The target is a biotin/lipoyl-binding protein from a Bacillota bacterium.

Target sequence: MRRFKVVVGGNEYDVEVEEYREEEATGEPVARKPVAVAGPATAPKPKVAQPRPSREGHAPNSKTITAPLGGTILKVNVKEGDRVKAGQIVLTLEALKLENEIAAPADGVVREIAVSPGNSVEIGQTLMVIDLD

Starting binder sequence: SGYYRVKVAGYTFRYRKEDLEPGIDYILPVPVKGRFLFIFIDKDGKVRRVVDANGKILPNVPVTVEELQ

Structure prediction before any mutation:
Amino acid sequence: MRRFKVVVGGNEYDVEVEEYREEEATGEPVARKPVAVAGPATAPKPKVAQPRPSREGHAPNSKTITAPLGGTILKVNVKEGDRVKAGQIVLTLEALKLENEIAAPADGVVREIAVSPGNSVEIGQTLMVIDLD
Amino acid sequence: SGYYRVKVAGYTFRYRKEDLEPGIDYILPVPVKGRFLFIFIDKDGKVRRVVDANGKILPNVPVTVEELQ
């Protein structure tokens, strides 16, 4: 493992680089849920053009996960209705051949997934909404 | 096949070693002012290129890279 101090834009960053092999089961053994719950709630509504604030108004205690950079969605590791824990990888985003692993910011339940594998997204675009516990 | 996993400012990135071009040994993503820059360095830590998330080369960004430890 190598560590670098990077100074740019008036800020200092500690960057850790670790080498590893692909054969490790990098799938999502920890994110895998036996999901017998993909009930009708998953597709009741094609969302609306007007991003009805009602999506945010249904639960005052929710978090929106947004894209930290523009790119393409590679995997979505969870489904609507799934329970997640803080730090759990819920999707991956690719840019410039780098894969960014997006983690749940807090414990909760996935309320809405706004993207699918293969979608292009822009920085700040909503990827997922989690209802917090 | 080998990968690098890079951790910075709470973000995690990974990339294949085989995707690196000749003369580039590491890519260091850093979040600057709400966007990511990608710092391309050689084996000695010398900065060869700074690239934005769209692949645009940024030739005049002052960057210092120093290996820790």
């Amino acid at each position: 493992m190598r560590r670098f101090k990077v100074v740019v834009g008036g800020n200092e960053y500690d960057v850790e680089v670790e080498e590893y092999r692909e054969e490790e089961a990098t799938g999502e053994p920890v994110a895998r849920k036996p999901v017998a719950v993909a009930g009708p709630a998953t597709a009741p509504k094609p969302k609306v053009a007007q991003p009805r604030p009602s999506r945010e108004g249904h639960a005052p205690n929710s978090k929106t996960i947004t894209a930290p950079l523009g790119g393409t969605i590679l995997k979505v590791n969870v489904k609507e209705g799934d329970r997640v824990k803080a730090g759990q990888i819920v999707l991956t985003l690719e840019a410039l051949k780098l894969e960014n692993e997006i983690a749940a910011p807090a414990d909760g339940v996935v309320r809405e997934i706004a993207v699918s594998p293969g979608n292009s997204v822009e920085i700040g675009q909503t990827l997922m909404v989690i209802d917090l516990d | 096949s080998g990968y690098y996993r890079v951790k910075v400012a709470g973000y995690t990135f990974r990339y294949r070693k085989e995707d690196l071009e000749p003369g580039i040994d590491y890519i260091l993503p850093v979040p600057v002012k709400g966007r990511f820059l990608f710092i391309f360095i050689d084996k000695d830590g010398k900065v060869r290129r700074v690239v934005d998330a769209n692949g645009k080369i940024l030739p005049n960004v002052p960057v210092t890279v120093e290996e820790l430890q």

All structures and outcomes here are predictions from modelling, and none has been checked by experiment.

## Design 1

What does L28→F do in the binder's third strand?

Prediction: Binding is sharply reduced relative to the starting sequence, which remains the working design. L28 rests against target F4 and V15, whereas the variant cannot be placed on the target with confidence. Phenylalanine is also hydrophobic, so its shape may be the difficulty.

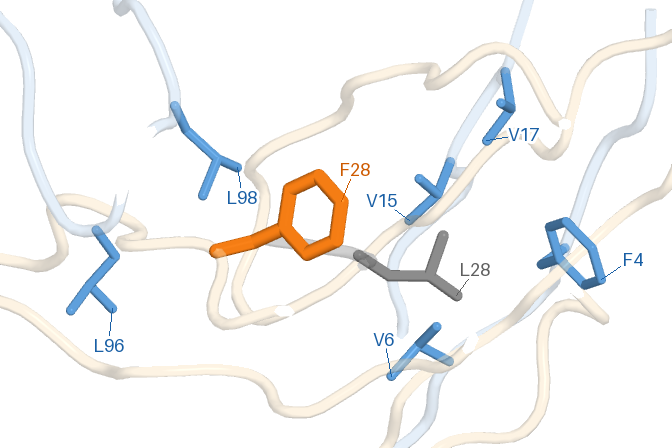
L28→F overlaid on the earlier pose near target F4, V6, V15, V17, L96 and L98, with the old side chain gray, the new one orange and target residues blue. Each close-up shows one of several predicted models, with close polar atoms joined by dashes; the text counts only contacts that most of the models share.

## Design 2

How does F38→Y + L68→A, in the fourth strand and the tail, compare?

Prediction: It underperforms badly in silico, and both edits are dropped. Binder F38 lies against target L69, L96 and L98; tyrosine keeps only L96 and L98. Binder A68 retains the backbone hydrogen bond and packing with target R3 but loses leucine's reach to F4 and K5. Either a hydroxyl among leucines or the shorter side chain could be costly.

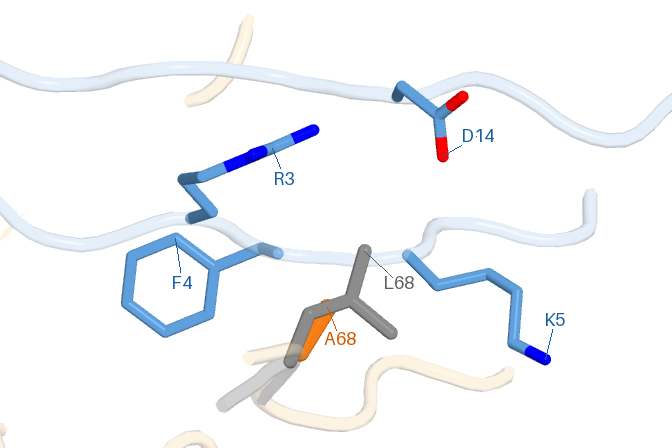
L68→A with target R3, F4, K5 and D14.

## Design 3

What follows from F13→L + V32→F, in the second and third strands?

Prediction: The modelled interface deteriorates severely, so neither edit is kept. In the working design, F13 nestles against target L69, L98 and N100, and V32 meets target Y13. The variant has no reliable docked position. Leucine may underfill one site or phenylalanine crowd the other; the pair does not tell us which.

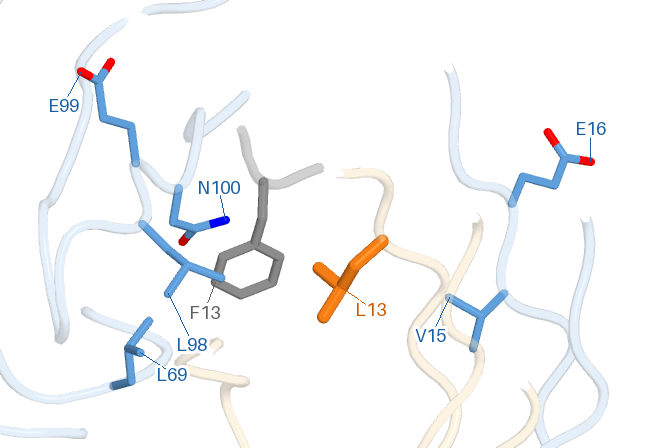
F13→L superimposed on the earlier pose, with target V15, E16, L69, L98, E99 and N100.

## Design 4

What is the effect of A53→S in a binder loop?

Prediction: Predicted binding is reduced, and alanine stays. A53 grazes target L69 and L96, while serine grazes L69 and G70. A hydroxyl may be poorly suited to this hydrophobic edge, although such light contacts offer little explanation.

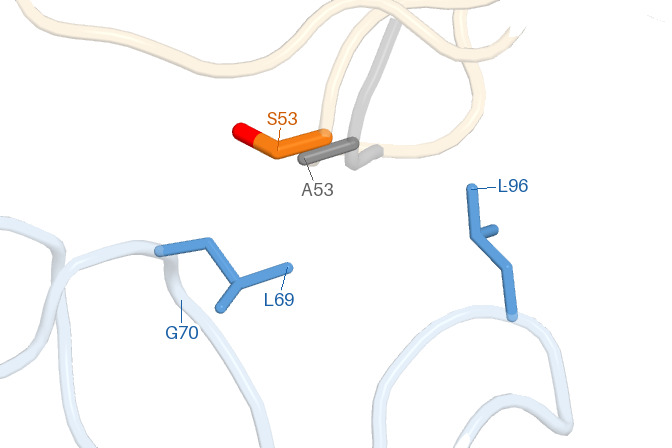
A53→S beside target L69, G70 and L96.

## Design 5

How does the binder respond to R14→E + I39→M, in its second and fourth strands?

Prediction: The pair falls far behind the working design in silico and is discarded. Binder R14 forms a salt bridge and a backbone hydrogen bond with target E99, and also hydrogen-bonds to Y20. Binder I39 only brushes target V6. The variant yields no trustworthy pose. Repulsion between the new glutamate and target E99 is a plausible cause, but methionine may contribute.

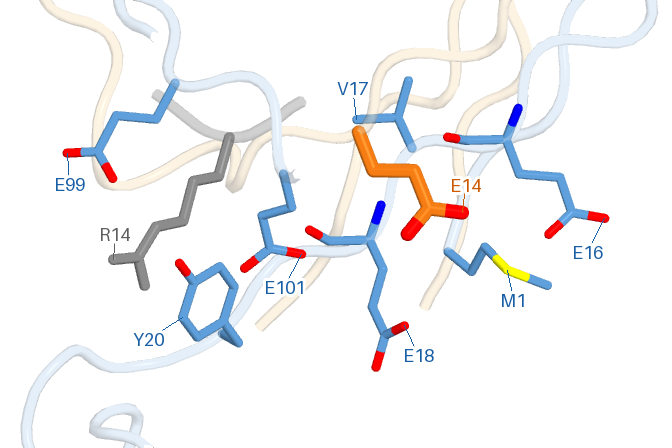
R14→E laid onto the earlier pose, among target M1, E16, V17, E18, Y20, E99 and E101.

## Design 6

What happens with P31→M + V51→M, in the third and fifth strands?

Prediction: There is a large drop in predicted binding, and the working design stands. P31 packs against target Y13 and hydrogen-bonds to it through the backbone, but M31 hardly reaches it. M51 gains packing on target L96, and new salt bridges appear elsewhere. However, binder K7 loses its backbone bond to target E16, and binder V8 leaves target Y13 and V15. These losses appear to outweigh the gains.

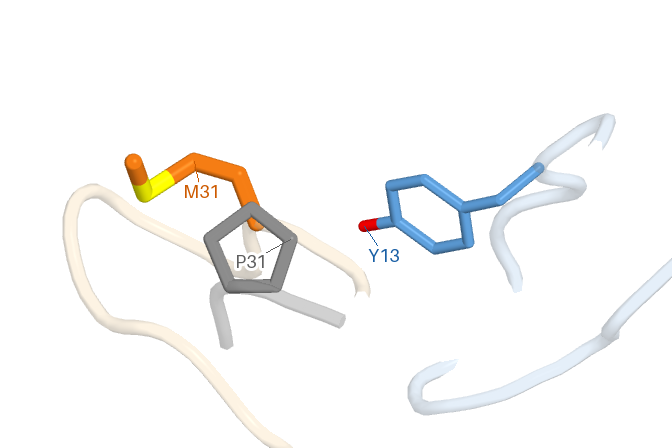
P31→M next to target Y13.

## Design 7

Where does F36→M, in the fourth strand, leave the binder?

Prediction: The modelled interface deteriorates, so phenylalanine is retained. F36 packs against target P68, while methionine only skims P68 and L69. Binder F13 also loses contact with target L69. A flat ring probably covers this loop better than a flexible chain does.

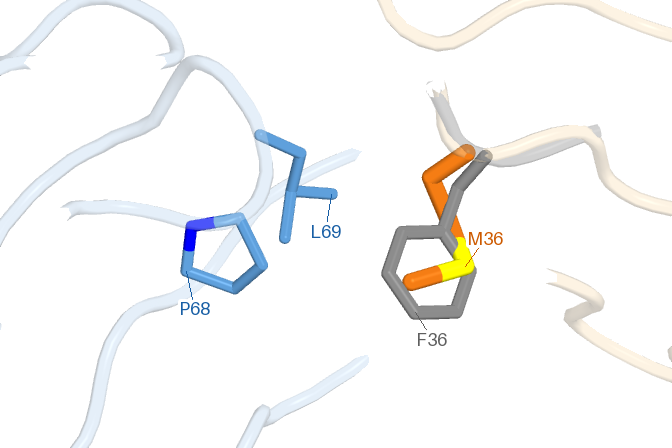
F36→M with target P68 and L69.

## Design 8

How does Y15→L + L28→W fare in the second and third strands?

Prediction: It underperforms in silico and is set aside. Binder L15 keeps tyrosine's contact with target L98 and adds K97. W28 spreads across target F4, V6, V15 and V17. Meanwhile, binder V6 loses target V17, and binder R14 loses its hydrogen bond to target Y20. A large ring can evidently be modelled at position 28, so size alone does not explain design 1, but the added packing may disturb neighbouring contacts.

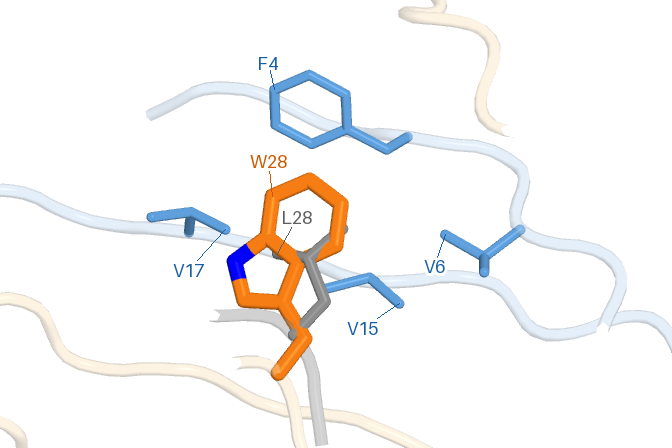
L28→W against target F4, V6, V15 and V17.

## Design 9

What comes of K43→R in a binder loop?

Prediction: Predicted binding is greatly reduced, and lysine stays. Both residues are positive, but the backbone hydrogen bond from position 43 to target R2 disappears. Farther away, binder T12 loses its bonds to target N100 and E101. This suggests a wider shift in fit, though the local contacts do not show why.

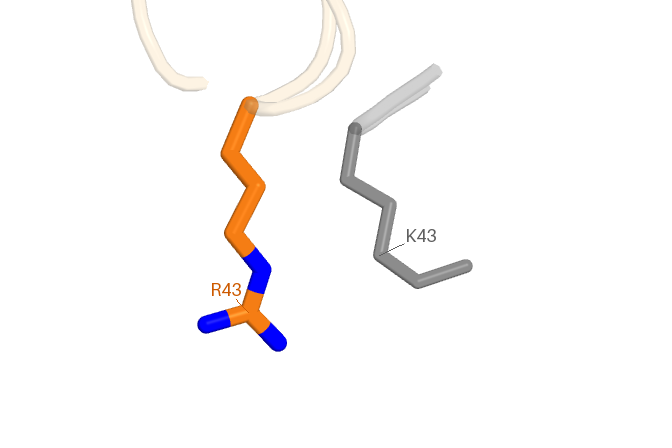
K43→R, with no target residue near enough to be drawn.

## Design 10

What does L28→D change in the third strand?

Prediction: The modelled interface deteriorates, and the edit is not kept. Aspartate gives up leucine's packing on target F4 and V15, making only glancing contact with V6, V15 and V17. Binder I41 also loses target F4. A charge is probably unwelcome on this nonpolar surface. Taken with the aromatic variants, the result suggests that both leucine's shape and its hydrophobicity suit the site.

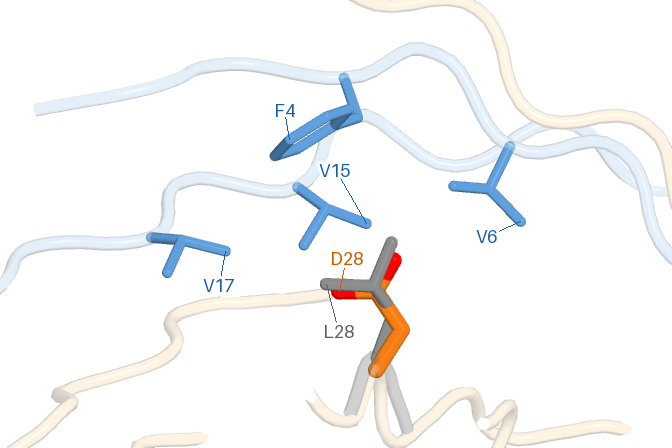
L28→D facing target F4, V6, V15 and V17.

## Design 11

What is the result of S1→G at the binder's N-terminus?

Prediction: Glycine underperforms serine in silico, so the working design is unchanged. Both residues sit at the fringe of target R21 and E22, and the contacts do not account for the difference. Glycine's flexibility could loosen the start of the strand.

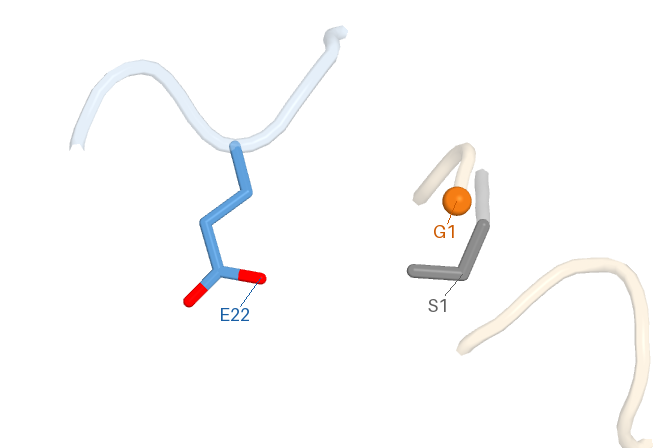
S1→G near target E22.

## Design 12

How does Y3→L play out in the first strand?

Prediction: Modelled binding is reduced, and tyrosine remains. Leucine preserves the backbone hydrogen bond to target Y20 and the packing on Y20 and E22. Elsewhere, binder R35 gains contact with target I123, while binder E66 loses its salt bridge to target K5. The broader, partly polar tyrosine may fit better, but the local contacts do not distinguish the two.

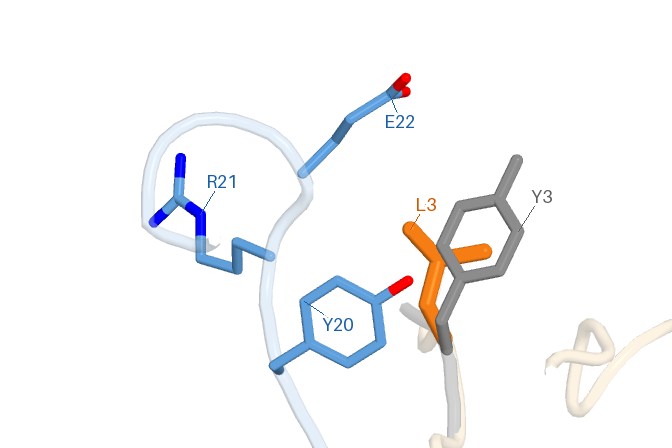
Y3→L alongside target Y20, R21 and E22.

## Design 13

What does G2→Y + K7→R do in the first strand?

Prediction: Predicted binding is improved, and this becomes the working design. G2 scarcely meets target Y20, whereas Y2 packs against E19 and R21. Binder R7 keeps the backbone bond to target E16 and adds a salt bridge to E18. Binder S1 also gains a backbone bond to target E22, extending the strand pairing. Tyrosine favors strands more than glycine does, and arginine suits acidic neighbours, so either edit could be responsible.

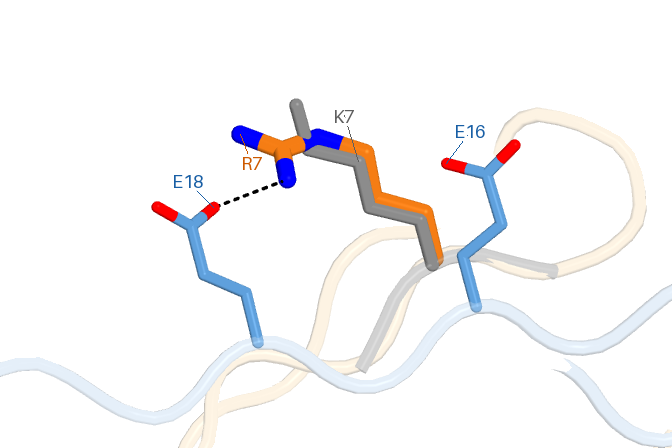
K7→R with target E16 and E18.

## Design 14

What follows from L37→H in the fourth strand?

Prediction: The variant outperforms the working design in silico and replaces it, carrying Y2 and R7 along. Leucine and histidine both make only marginal contact with target V8. Binder V32 moves its packing from target Y13 to V8, and binder K17 regains packing on target E19 that was lost in design 13. The benefit may be indirect, since histidine's own contacts do not explain it.

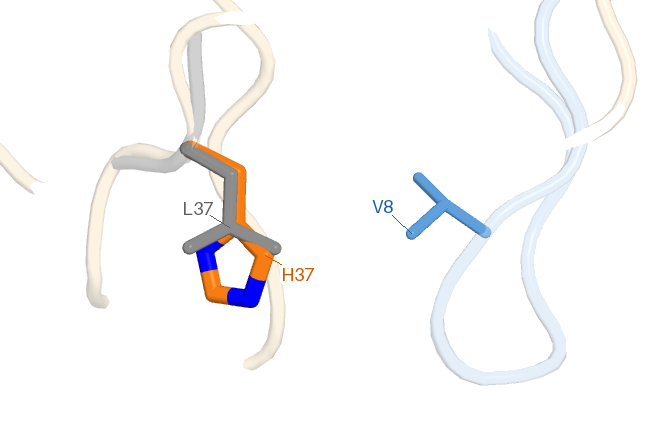
L37→H near target V8.

## Design 15

How does the loop edit A53→H compare?

Prediction: The modelled interface deteriorates markedly, and alanine is kept. In the current working design, A53 packs against target L69; histidine only brushes L69 and G70. Since serine also fared worse, this position seems to prefer a small, nonpolar side chain.

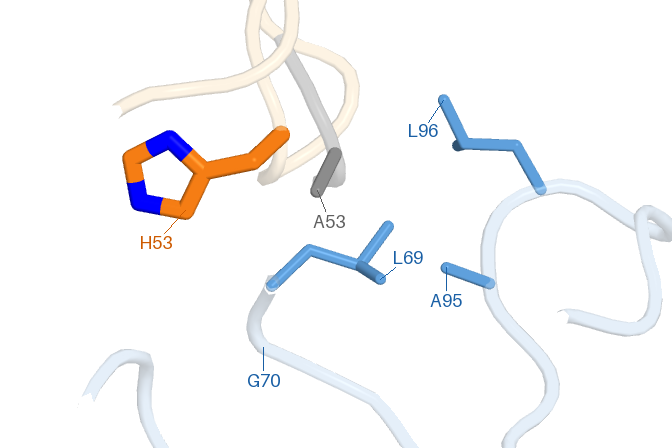
A53→H beside target L69, G70, A95 and L96.

## Design 16

What happens with R5→H in the first strand?

Prediction: Binding is reduced in the model, so arginine stays. Histidine keeps the backbone bond to target E18 and the packing on Y20, but loses the hydrogen bond to Y20. Arginine's longer reach and positive charge probably suit this glutamate-rich surface better.

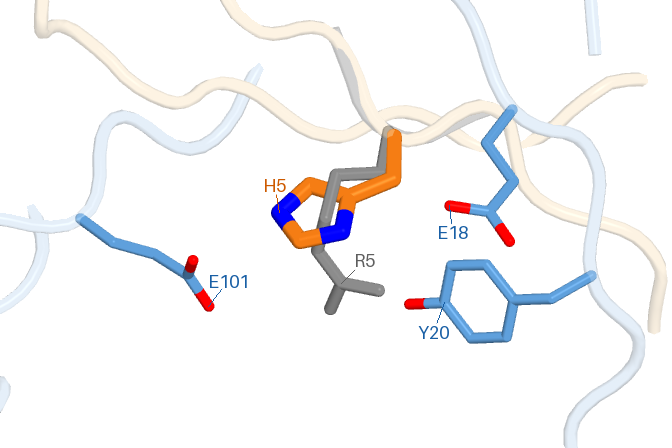
R5→H with target E18, Y20 and E101.

## Design 17

What is the effect of R16→E + T64→I, in the second and sixth strands?

Prediction: The pair underperforms in silico and is not carried forward. Binder R16 lightly touches target E24, while the replacement glutamate has no stable partner. I64 keeps threonine's backbone bond to target V7. Negative charge near an acidic stretch may be unfavorable, but the edits were not tested separately.

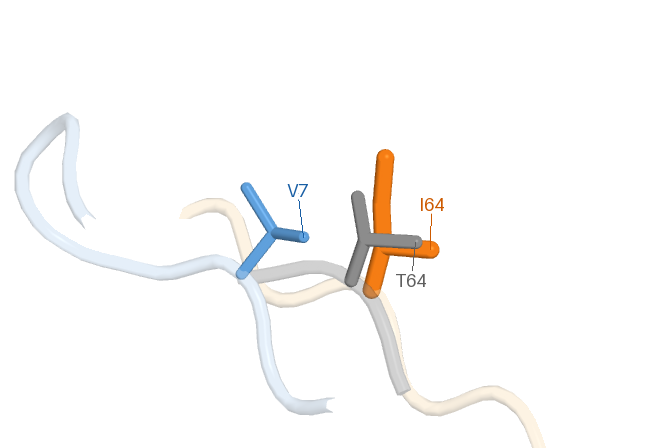
T64→I next to target V7.

## Design 18

How does V6→H + E66→D fare in the first and sixth strands?

Prediction: Predicted binding is much reduced, and both edits are dropped. Binder H6 keeps valine's packing on target V17, adds V15 and hydrogen-bonds to the backbone of E16. D66 preserves the backbone bond to target K5. However, binder R7 loses its own backbone bond to target E16, and binder R5 and V8 lose contacts with target Y20 and Y13. Histidine may be disrupting the strand pairing, though aspartate, a poor strand former, could share responsibility.

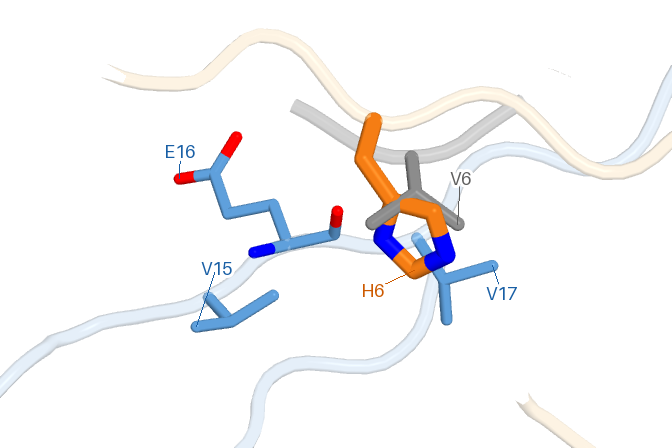
V6→H against target V15, E16 and V17.

## What this target wants

The best design overall is design 14, which carries G2→Y + K7→R + L37→H. It far outperforms the starting binder in silico, and its interface is modelled with confidence.

Final binder sequence: SYYYRVRVAGYTFRYRKEDLEPGIDYILPVPVKGRFHFIFIDKDGKVRRVVDANGKILPNVPVTVEELQ

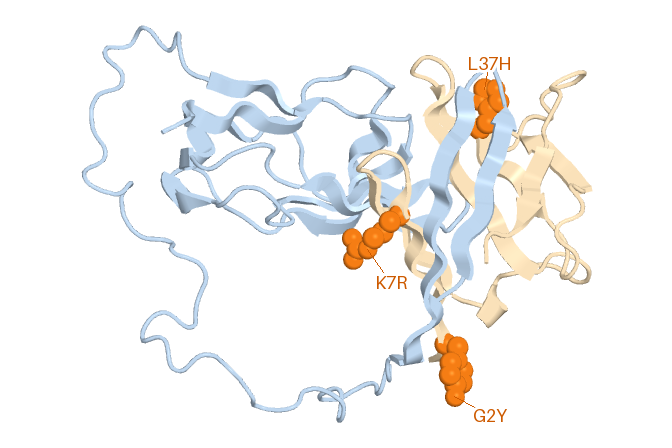
The final complex, with the target pale blue, the binder pale orange and the side chains that differ from the start as orange spheres.

The predictions favor a binder that pairs with the target's exposed strands. Binder positions 1, 3, 5 and 7 make backbone bonds to target E22, Y20, E18 and E16. Positions 12 and 14 pair with target E101 and E99, and positions 64, 66 and 68 with target V7, K5 and R3.

Hydrophobic side chains fill the space between these strands. Binder L28, V30, I41, V65 and L68 cover the patch formed by target F4, V6 and V15, with leucine preferred among the residues tried at 28. Binder F13 and F38 meet target L69 and L98, and P31 meets target Y13. The models also favor phenylalanine at 36, alanine at 53 and histidine at 37, the last for unclear reasons.

Along the target's acidic stretches, the favored binder has tyrosines at 2 and 3 and arginines at 5, 7 and 14. R14 forms salt bridges with target E22 and E99, although R7's bridge to E18 does not persist in the final model.

The predictions argue against polar groups on the hydrophobic patches, negative charge near the target's glutamates, and added contacts that come at the expense of backbone pairing. Even conservative edits such as K43→R can be costly in the model.